# Varying an antibody Fv against the KH domain of maize ERA1

The starting design is an antibody Fv set against the type-2 KH domain of the chloroplastic GTPase ERA1 from Zea mays.

Target: YRQEIPYSCQVNVVSYKSRPAAKDFIQVEILVEKESQRGIILGKDGKSIKMLATASRLDIEDFLQKKVYLEVEVKVKE

Starting design: VH: QVQLVQSGAEVKKPGASVKVSCKGSGYDFIKFDIHWVRQAPGQRLEWIGEINSKDGTTRYNQKFKGRVTLTVDISASTAYMELSSLRSEDTAVYYCARELDPDEDSEIWGQGTLVTVSS VL: DVVMTQSPLSLPVTPGEPASISCRSSQSLINRFRENNLNWYLQKPGQSPQLLIYGGSNRASGVPDRFSGSGSGTDFTLKISRVEAEDVGVYYCMQSFKIPHTFGQGTKVEIK

Folding the sequences together gives this model.
Amino acid sequence: YRQEIPYSCQVNVVSYKSRPAAKDFIQVEILVEKESQRGIILGKDGKSIKMLATASRLDIEDFLQKKVYLEVEVKVKE
Amino acid sequence: QVQLVQSGAEVKKPGASVKVSCKGSGYDFIKFDIHWVRQAPGQRLEWIGEINSKDGTTRYNQKFKGRVTLTVDISASTAYMELSSLRSEDTAVYYCARELDPDEDSEIWGQGTLVTVSS
Amino acid sequence: DVVMTQSPLSLPVTPGEPASISCRSSQSLINRFRENNLNWYLQKPGQSPQLLIYGGSNRASGVPDRFSGSGSGTDFTLKISRVEAEDVGVYYCMQSFKIPHTFGQGTKVEIK
């Protein structure tokens, strides 16, 4: 998993589930420091995060040569 | 219970289009891709394409380039396959299938939809 | 396209005896994690295909243990240790490694 987010963001893999010759299930969280940063990443009506999630899934699938279900959540760091 | 239920048989003339529906139930629709496969009478199975149920991304068999469109309606838990510019050689049973759920070791197929193209 | 070749195409069997079906691909089906992208299906008369084996050797849910898959890369085998009358139908191998996914010709298994 090689996507880089701005220095003030942290990307964590919350869950990775795999079976032989079957789709991997991956949950990722993006931790930001402020709600305003969360809003920027989500975008209007969640549009930016949807586009990021689709692009990220396709990149991961190309790298792994395996299908992936990708779930991405943006959270504010406590 | 997990199942895929397809729309009923269709009779079409050459040059027409057909749209087959595939409704999923009993599972989380967005977690698994839907594949489309057809079988002409007496022939082997032929893969048409797949669609990601979450984001609508598609991959197609180039044999059908420009004639097939796969879509999903998440709110209805339904996938669709539309095939245009029909020819007599498109006469086949069309299946939808939900990809393997690795937690259940199961792959689910619809009952099939016969599409007959005749003049 | 990856060509999948099955042998034999017709397999008459006596109940209680073993059966074996071969499948060969024109390209290796192993991904970078050394997983084989090869499935076996049974299509009983008048029914939709049903998954028997995935990943070369993993039995799908509800598939009796008399069915087993083996092989790797380009050569795969489905074995039925003791054929039962309910096992009749057409068996297909299918590769899911390259687009388009492709099926073998089918092997018709029938009671002798």
């Amino acid at each position: 998993y090689r996507q880089e987010i701005p220095y003030s963001c942290q990307v964590n893999v919350v869950s990775y589930k795999s079976r032989p010759a079957a789709k991997d299930f991956i949950q990722v969280e993006i931790l930001v420091e402020k709600e305003s940063q969360r809003g920027i990443i989500l975008g209007k009506d969640g549009k930016s995060i949807k586009m990021l999630a689709t692009a990220s899934r396709l990149d991961i699938e190309d790298f792994l040569q395996k299908k992936v279900y990708l779930e991405v959540e943006v959270k504010v760091k406590e | 219970q997990v199942q895929l239920v397809q729309s009923g048989a269709e009779v079409k003339k050459p040059g027409a289009s057909v749209k087959v529906s595939c409704k999923g139930s009993g599972y989380d629709f967005i977690k698994f891709d839907i594949h489309w496969v057809r079988q002409a009478p007496g022939q082997r199975l032929e893969w048409i394409g797949e669609i990601n149920s979450k984001d609508g991304t598609t991959r197609y068999n180039q044999k059908f380039k420009g004639r097939v469109t796969l879509t999903v309606d998440i709110s209805a838990s339904t996938a669709y396959m539309e095939l245009s510019s029909l020819r007599s050689e498109d006469t086949a049973v069309y299946y939808c299938a939900r990809e393997l759920d690795p937690d259940e070791d199961s792959e689910i197929w619809g009952q099939g939809t016969l599409v007959t193209v005749s003049s | 396209d990856v060509v999948m070749t099955q042998s034999p195409l017709s397999l008459p069997v006596t109940p209680g005896e073993p059966a074996s079906i071969s499948c060969r691909s024109s390209q290796s089906l192993i991904n970078r994690f050394r997983e084989n992208n090869l499935n076996w299906y049974l299509q009983k008369p008048g029914q939709s295909p049903q998954l028997l084996i995935y990943g070369g050797s993993n039995r799908a849910s509800g598939v009796p243990d008399r069915f087993s898959g083996s092989g790797s890369g380009t050569d795969f085998t489905l074995k039925i240790s003791r054929v039962e009358a309910e096992d009749v139908g057409v068996y297909y191998c299918m590769q899911s490694f390259k687009i388009p996914h492709t099926f073998g010709q089918g092997t018709k298994v029938e009671i002798k």

Residues are numbered sequentially along each chain, without an antibody numbering scheme. All structures and binding outcomes here are computed predictions, not measurements.

Heavy-chain Asp33, Glu50 and Glu99 form salt bridges with target Lys67, and Asp33 and Glu99 also pair with target Lys23. Heavy-chain Asp55, Arg59 and Asp103 pair with target Arg57, Glu61 and Arg19, respectively. The light chain's CDR-L1 reaches target Pro20 and Ala21, as well as Phe63, Leu64 and Lys66. Each variant is built on the baseline, the best design so far, and compared with it.

## Heavy-chain E99D and light-chain F33Y

Incorporating heavy-chain E99D and light-chain F33Y is predicted to leave affinity about the same. The shorter Asp99 in CDR-H3 still pairs with target Lys23 but loses Lys67. In CDR-L1, Tyr33 keeps the contact with target Leu64 and adds hydrogen bonds to Tyr16 and Asp24. Gains and losses may cancel, and neither change is kept.

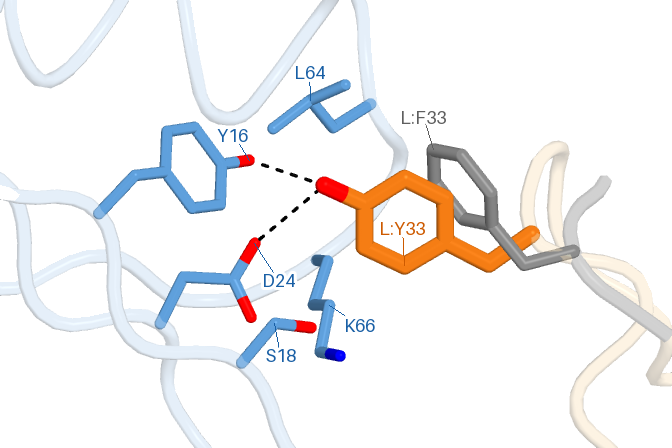
Light-chain F33Y is shown with the old side chain gray, the new one orange, and target Tyr16, Ser18, Asp24, Leu64 and Lys66 blue. Each close-up shows one of several predicted models, with close polar atoms joined by dashes; some don't hold up in repeat predictions, and the text doesn't count them.

## Heavy-chain K31L

Once heavy-chain K31L is made, binding is expected to decrease, though with some doubt. Like lysine, leucine at this CDR-H1 position lies against target Tyr69 and forms a backbone hydrogen bond to Lys23. These contacts do not explain the decline. The baseline stands.

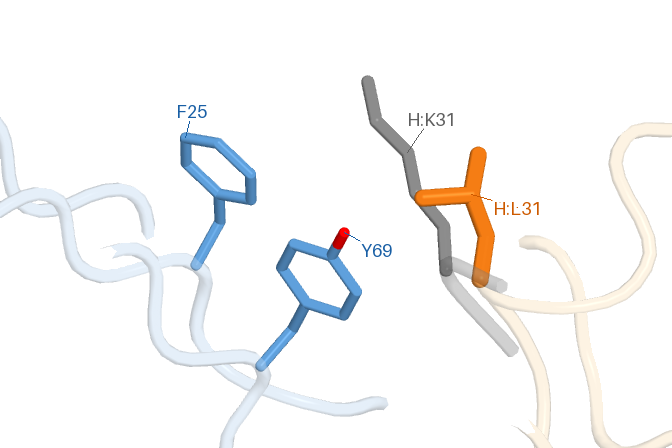
Heavy-chain K31L is shown beside target Phe25 and Tyr69.

## Heavy-chain K31E

Carrying heavy-chain K31E, the modelled Fv probably binds worse than the baseline. The backbone hydrogen bond to target Lys23 survives the charge reversal, but the side chain trades Tyr69 for Phe25. Heavy-chain Glu99 also loses its close packing against target Lys23, which may contribute. Lysine stays.

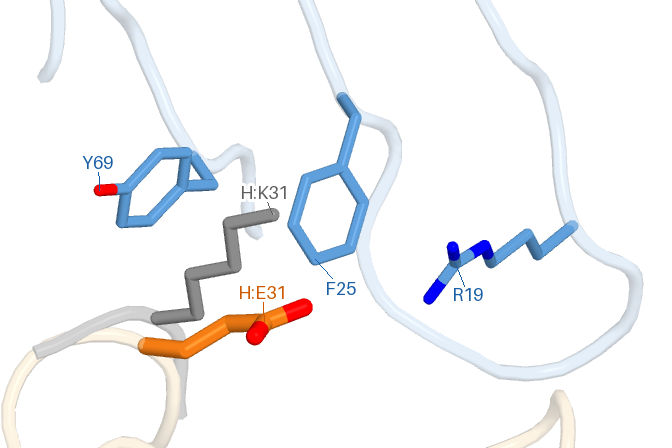
Heavy-chain K31E is shown with target Arg19, Phe25 and Tyr69.

## Heavy-chain D33K and K54Y

Incorporating heavy-chain D33K and K54Y is predicted to reduce affinity sharply. In the baseline, Asp33 bridges target Lys23 and Lys67, while Lys54 in CDR-H2 rests on target Tyr69 and hydrogen-bonds to the Leu70 backbone. The variant cannot be placed reliably, so its contacts are unknown. A lysine facing two lysines plausibly causes repulsion, but the changes are not tested separately. Both are discarded.

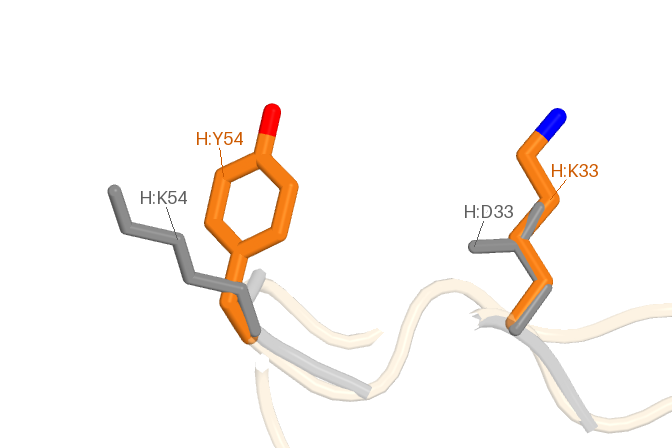
Heavy-chain D33K and K54Y are shown with the old binder laid onto the new pose and no target residue close enough to draw.

## Heavy-chain K31I and light-chain E35Q

With heavy-chain K31I and light-chain E35Q in place, predicted binding probably decreases. Ile31 keeps lysine's contacts and adds target Phe25. In CDR-L1, Gln35 retains only target Pro20, giving up the Lys66 salt bridge and the hydrogen bond to the Ala21 backbone. A neutral amide cannot replace an ion pair, which may be the cost here. Neither change is kept.

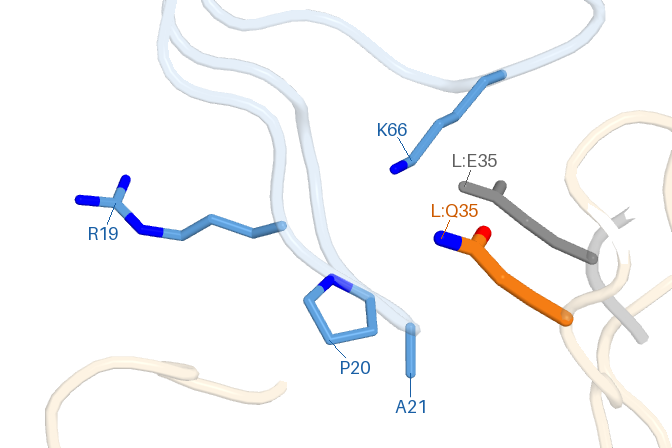
Light-chain E35Q is shown with target Arg19, Pro20, Ala21 and Lys66.

## Heavy-chain N52I and T57E

Carrying heavy-chain N52I and T57E, the Fv is predicted to bind far worse. In the baseline CDR-H2, Asn52 grazes target Arg57 and Thr57 hydrogen-bonds to it. Glutamate might seem a natural partner for that arginine, yet no reliable arrangement emerges. The loop may not accommodate a branched hydrophobic residue together with another acid near heavy-chain Asp55. The baseline stands.

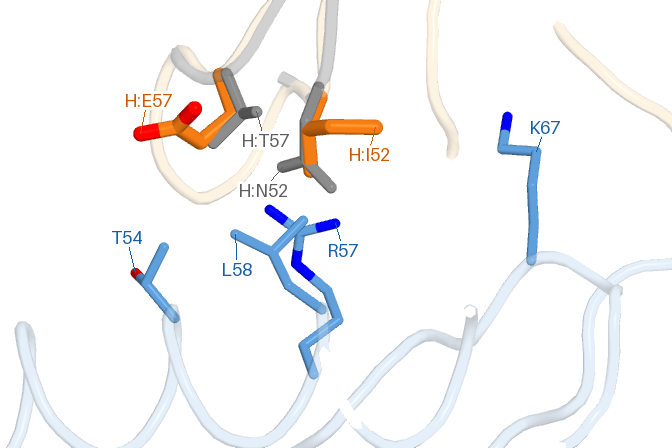
Heavy-chain N52I and T57E are shown with target Thr54, Arg57, Leu58 and Lys67.

## Light-chain N58Y

Incorporating light-chain N58Y is predicted to boost affinity. Asn58 in CDR-L2 has no consistent contact with the target, whereas tyrosine reaches target Pro20. Aromatic rings sit well against proline, so this added packing is a likely source of the gain. Light-chain Asn31 also meets target Gln65. This variant becomes the baseline.

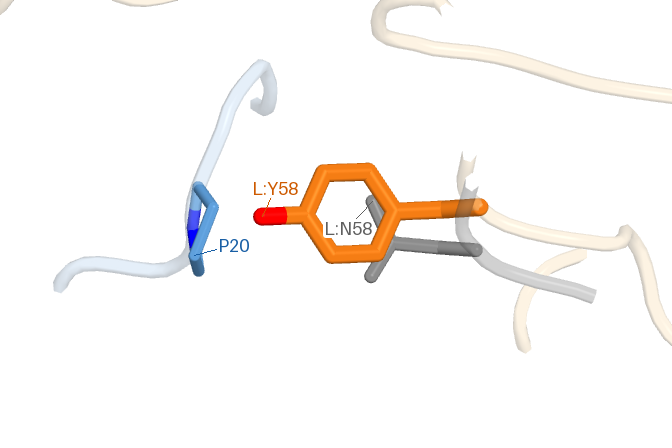
Light-chain N58Y is shown beside target Pro20.

## Heavy-chain I30T and light-chain N37M

Once heavy-chain I30T and light-chain N37M are introduced, binding is expected to decrease slightly. Thr30 in CDR-H1 only brushes target Tyr69, as isoleucine does, and neither residue at light-chain position 37 engages the target steadily. Light-chain Asn31 loses target Gln65 while the heavy chain gains contacts with target Lys67 and Leu58, leaving no clear cause. Neither change is kept.

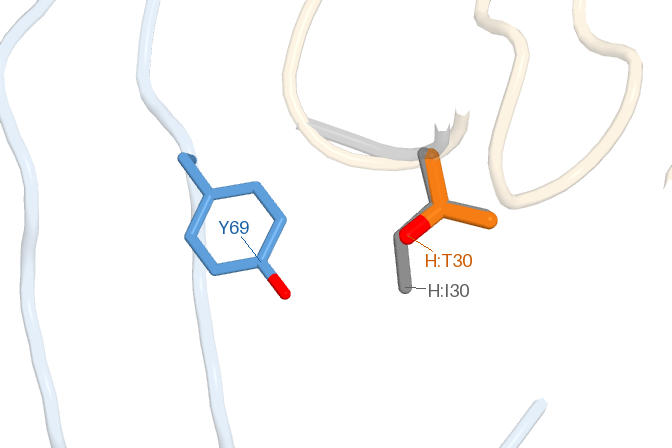
Heavy-chain I30T is shown beside target Tyr69.

## Heavy-chain D28T and light-chain N37M

Carrying heavy-chain D28T and light-chain N37M, the Fv is predicted to bind much like the baseline. Neither position, in CDR-H1 and CDR-L1 respectively, holds a steady target contact before or after, which fits a neutral result. The baseline is unchanged.

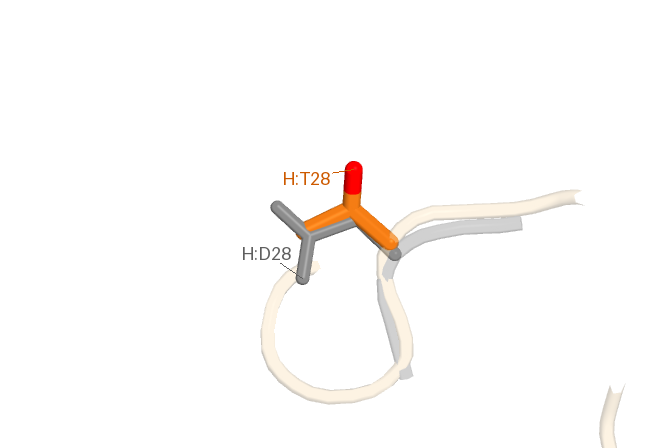
Heavy-chain D28T is shown with no target residue close enough to draw.

## Light-chain F97L

Incorporating light-chain F97L is predicted to reduce affinity slightly. Phe97 in CDR-L3 lies against target Gln65, which leucine scarcely reaches. The broad ring probably offers glutamine a better surface, and it is retained.

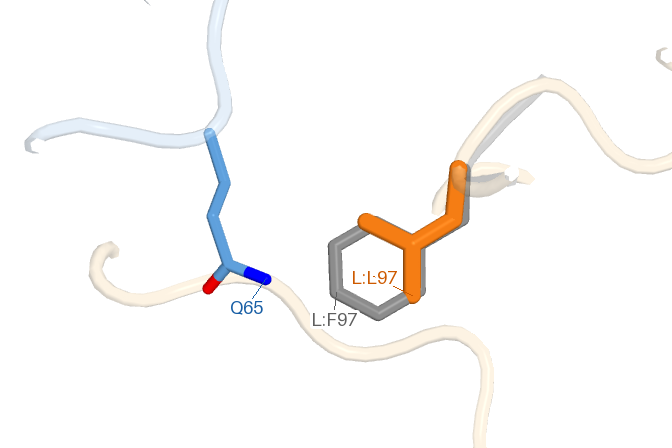
Light-chain F97L is shown beside target Gln65.

## Heavy-chain I30T and light-chain F97L

When heavy-chain I30T is combined with light-chain F97L, binding is expected to decrease. Leu97 does contact target Gln65 this time, so reach alone cannot explain leucine's showing. Thr30 still skims target Tyr69, and its neighbour Lys31 loses a contact that it makes with target Phe25 in the current baseline. Comparison with F97L alone suggests that I30T adds a small cost in this setting. The pair is dropped.

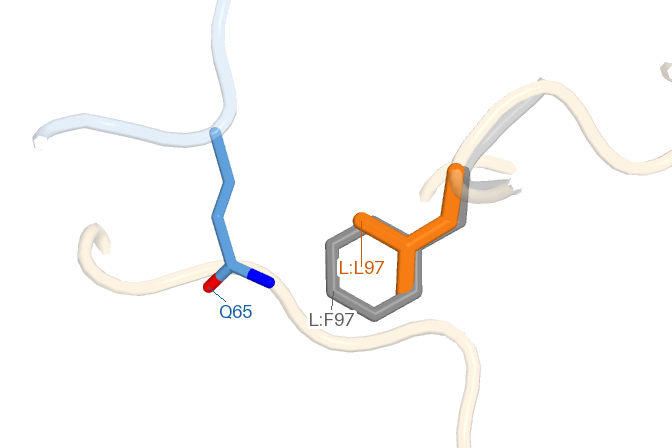
Light-chain F97L is shown with target Gln65 in this double variant.

## Heavy-chain I30T and light-chain F33L

Carrying heavy-chain I30T and light-chain F33L, the Fv is predicted to bind slightly better. Thr30 remains at the fringe of target Tyr69, while Leu33 contacts target Lys66 in place of Leu64. Nearby, light-chain Asn31 and Arg32 gain hydrogen bonds to the target backbone at Gln65 and Asp62, and light-chain Glu35 settles against target Lys66. The smaller side chain may let CDR-L1 fit more closely, although F33L is not tested alone. Both changes enter the baseline.

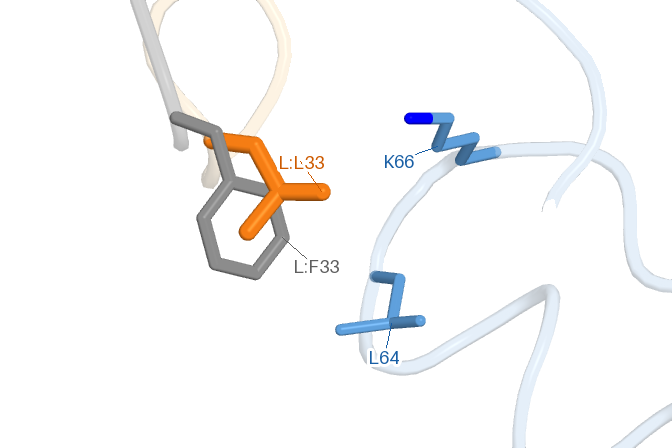
Light-chain F33L is shown with target Leu64 and Lys66.

## Heavy-chain E50D and light-chain E35L

Incorporating heavy-chain E50D and light-chain E35L is predicted to reduce affinity greatly. Leu35 touches target Pro20 but cannot reproduce glutamate's salt bridge to Lys66 or hydrogen bond to the Ala21 backbone. Asp50 in CDR-H2 still pairs with target Lys67, but heavy-chain Arg59 loses target Glu61 and lies near the like charge of Lys67. Heavy-chain Asp103 also loses target Arg19. Disrupted charge pairing on both chains is the likely cause, and the variant is discarded.

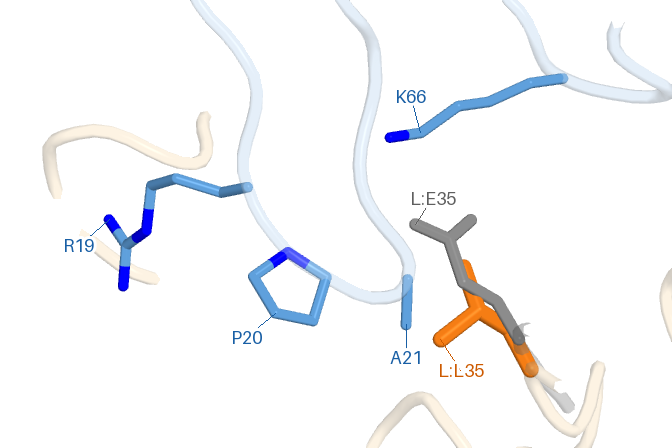
Light-chain E35L is shown with target Arg19, Pro20, Ala21 and Lys66.

## Heavy-chain K31V

Once heavy-chain K31V is made, binding is expected to stay level with the baseline. Valine preserves the backbone hydrogen bond to target Lys23 and the contact with Tyr69, and adds Phe25. Elsewhere, heavy-chain Lys54 leaves target Tyr69, and heavy-chain Asp105 replaces Asp103 as the partner of target Arg19. These exchanges appear to balance, and lysine stays.

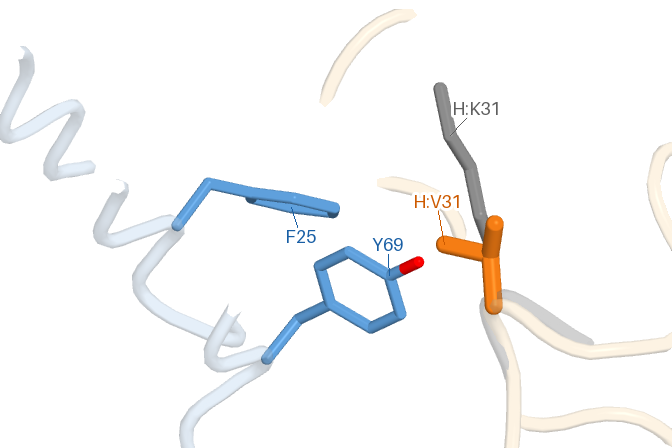
Heavy-chain K31V is shown beside target Phe25 and Tyr69.

## Light-chain N37M and H101N

Carrying light-chain N37M and H101N, the Fv is predicted to bind better. Unlike asparagine, Met37 now rests against target Ala21, a suitable partner for a flexible nonpolar side chain. The gain comes even though heavy-chain Glu99 loses its salt bridge to target Lys67.

Position 101 in CDR-L3 makes no steady target contact with either residue. Since methionine misses the target in earlier variants, H101N or the intervening baseline changes may help position it. Both changes are carried forward.

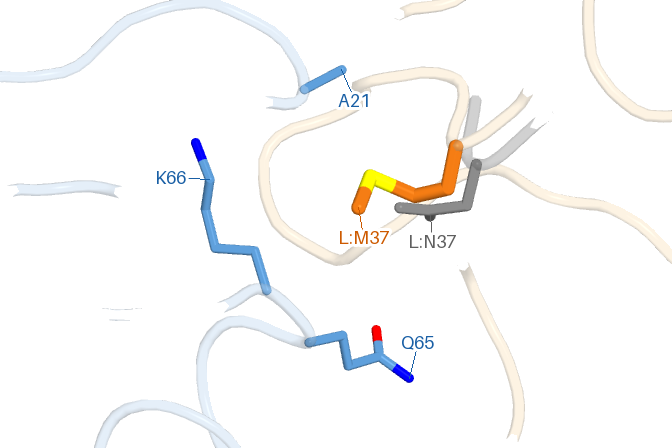
Light-chain N37M is shown with target Ala21, Gln65 and Lys66.

## Heavy-chain K31F and D105L

Incorporating heavy-chain K31F and D105L is not expected to alter affinity appreciably. Phe31 repeats lysine's contacts with target Lys23, Phe25 and Tyr69. Leu105 in CDR-H3 gives up a salt bridge to target Arg19, perhaps tolerably because heavy-chain Asp103 also pairs with it in this baseline. Neither change is kept.

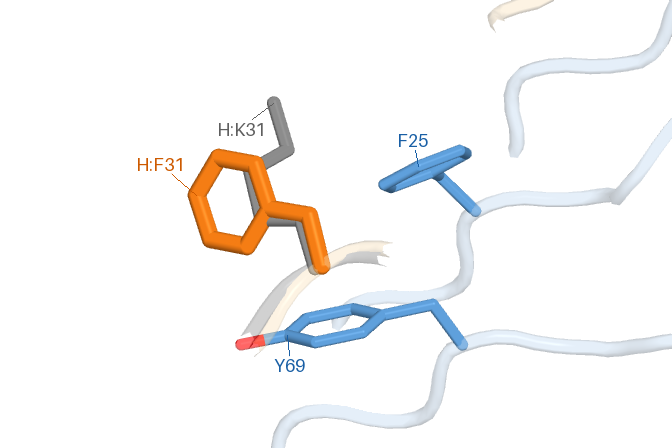
Heavy-chain K31F is shown beside target Phe25 and Tyr69.

## The resulting design

The best design carries heavy-chain I30T and light-chain F33L, N37M, N58Y and H101N. It is predicted to bind far better than the starting design, with moderate confidence in the modelled interface.

Final design: VH: QVQLVQSGAEVKKPGASVKVSCKGSGYDFTKFDIHWVRQAPGQRLEWIGEINSKDGTTRYNQKFKGRVTLTVDISASTAYMELSSLRSEDTAVYYCARELDPDEDSEIWGQGTLVTVSS VL: DVVMTQSPLSLPVTPGEPASISCRSSQSLINRLRENMLNWYLQKPGQSPQLLIYGGSYRASGVPDRFSGSGSGTDFTLKISRVEAEDVGVYYCMQSFKIPNTFGQGTKVEIK

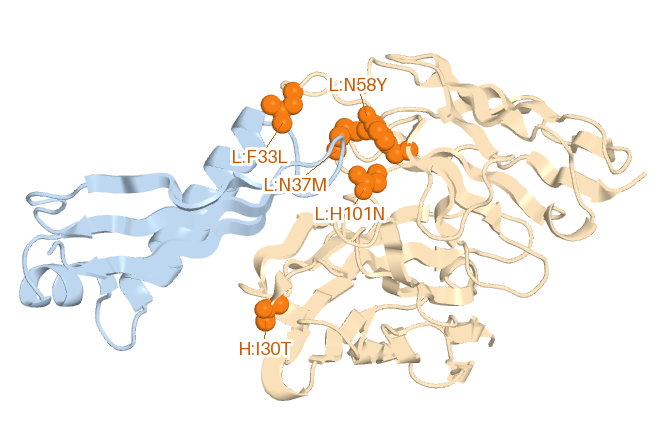
The final complex is shown with the target pale blue, the binder pale orange, and side chains that differ from the start as orange spheres.

## What this target wants from a binder

The predictions favor acids facing the target's basic residues: heavy-chain Asp33, Glu50 and Glu99 at target Lys23 and Lys67, heavy-chain Asp55 at target Arg57, a CDR-H3 aspartate at target Arg19, and light-chain Glu35 at target Lys66. Heavy-chain Arg59 supplies the opposite charge for target Glu61.

Around this charged core, they favor light-chain packing, with Tyr58 on target Pro20, Phe97 on Gln65, Leu33 on Leu64 and Lys66, and Met37 on Ala21. The leucine and methionine are supported only alongside heavy-chain I30T and light-chain H101N, respectively. Heavy-chain position 31 keeps its backbone hydrogen bond with every side chain tried, and no replacement brings a predicted gain.

The largest predicted losses come from paired changes, so individual blame is uncertain. They argue against a positive charge at heavy-chain position 33, against removing the acid at light-chain position 35, and against replacing the small polar heavy-chain Asn52 and Thr57 together.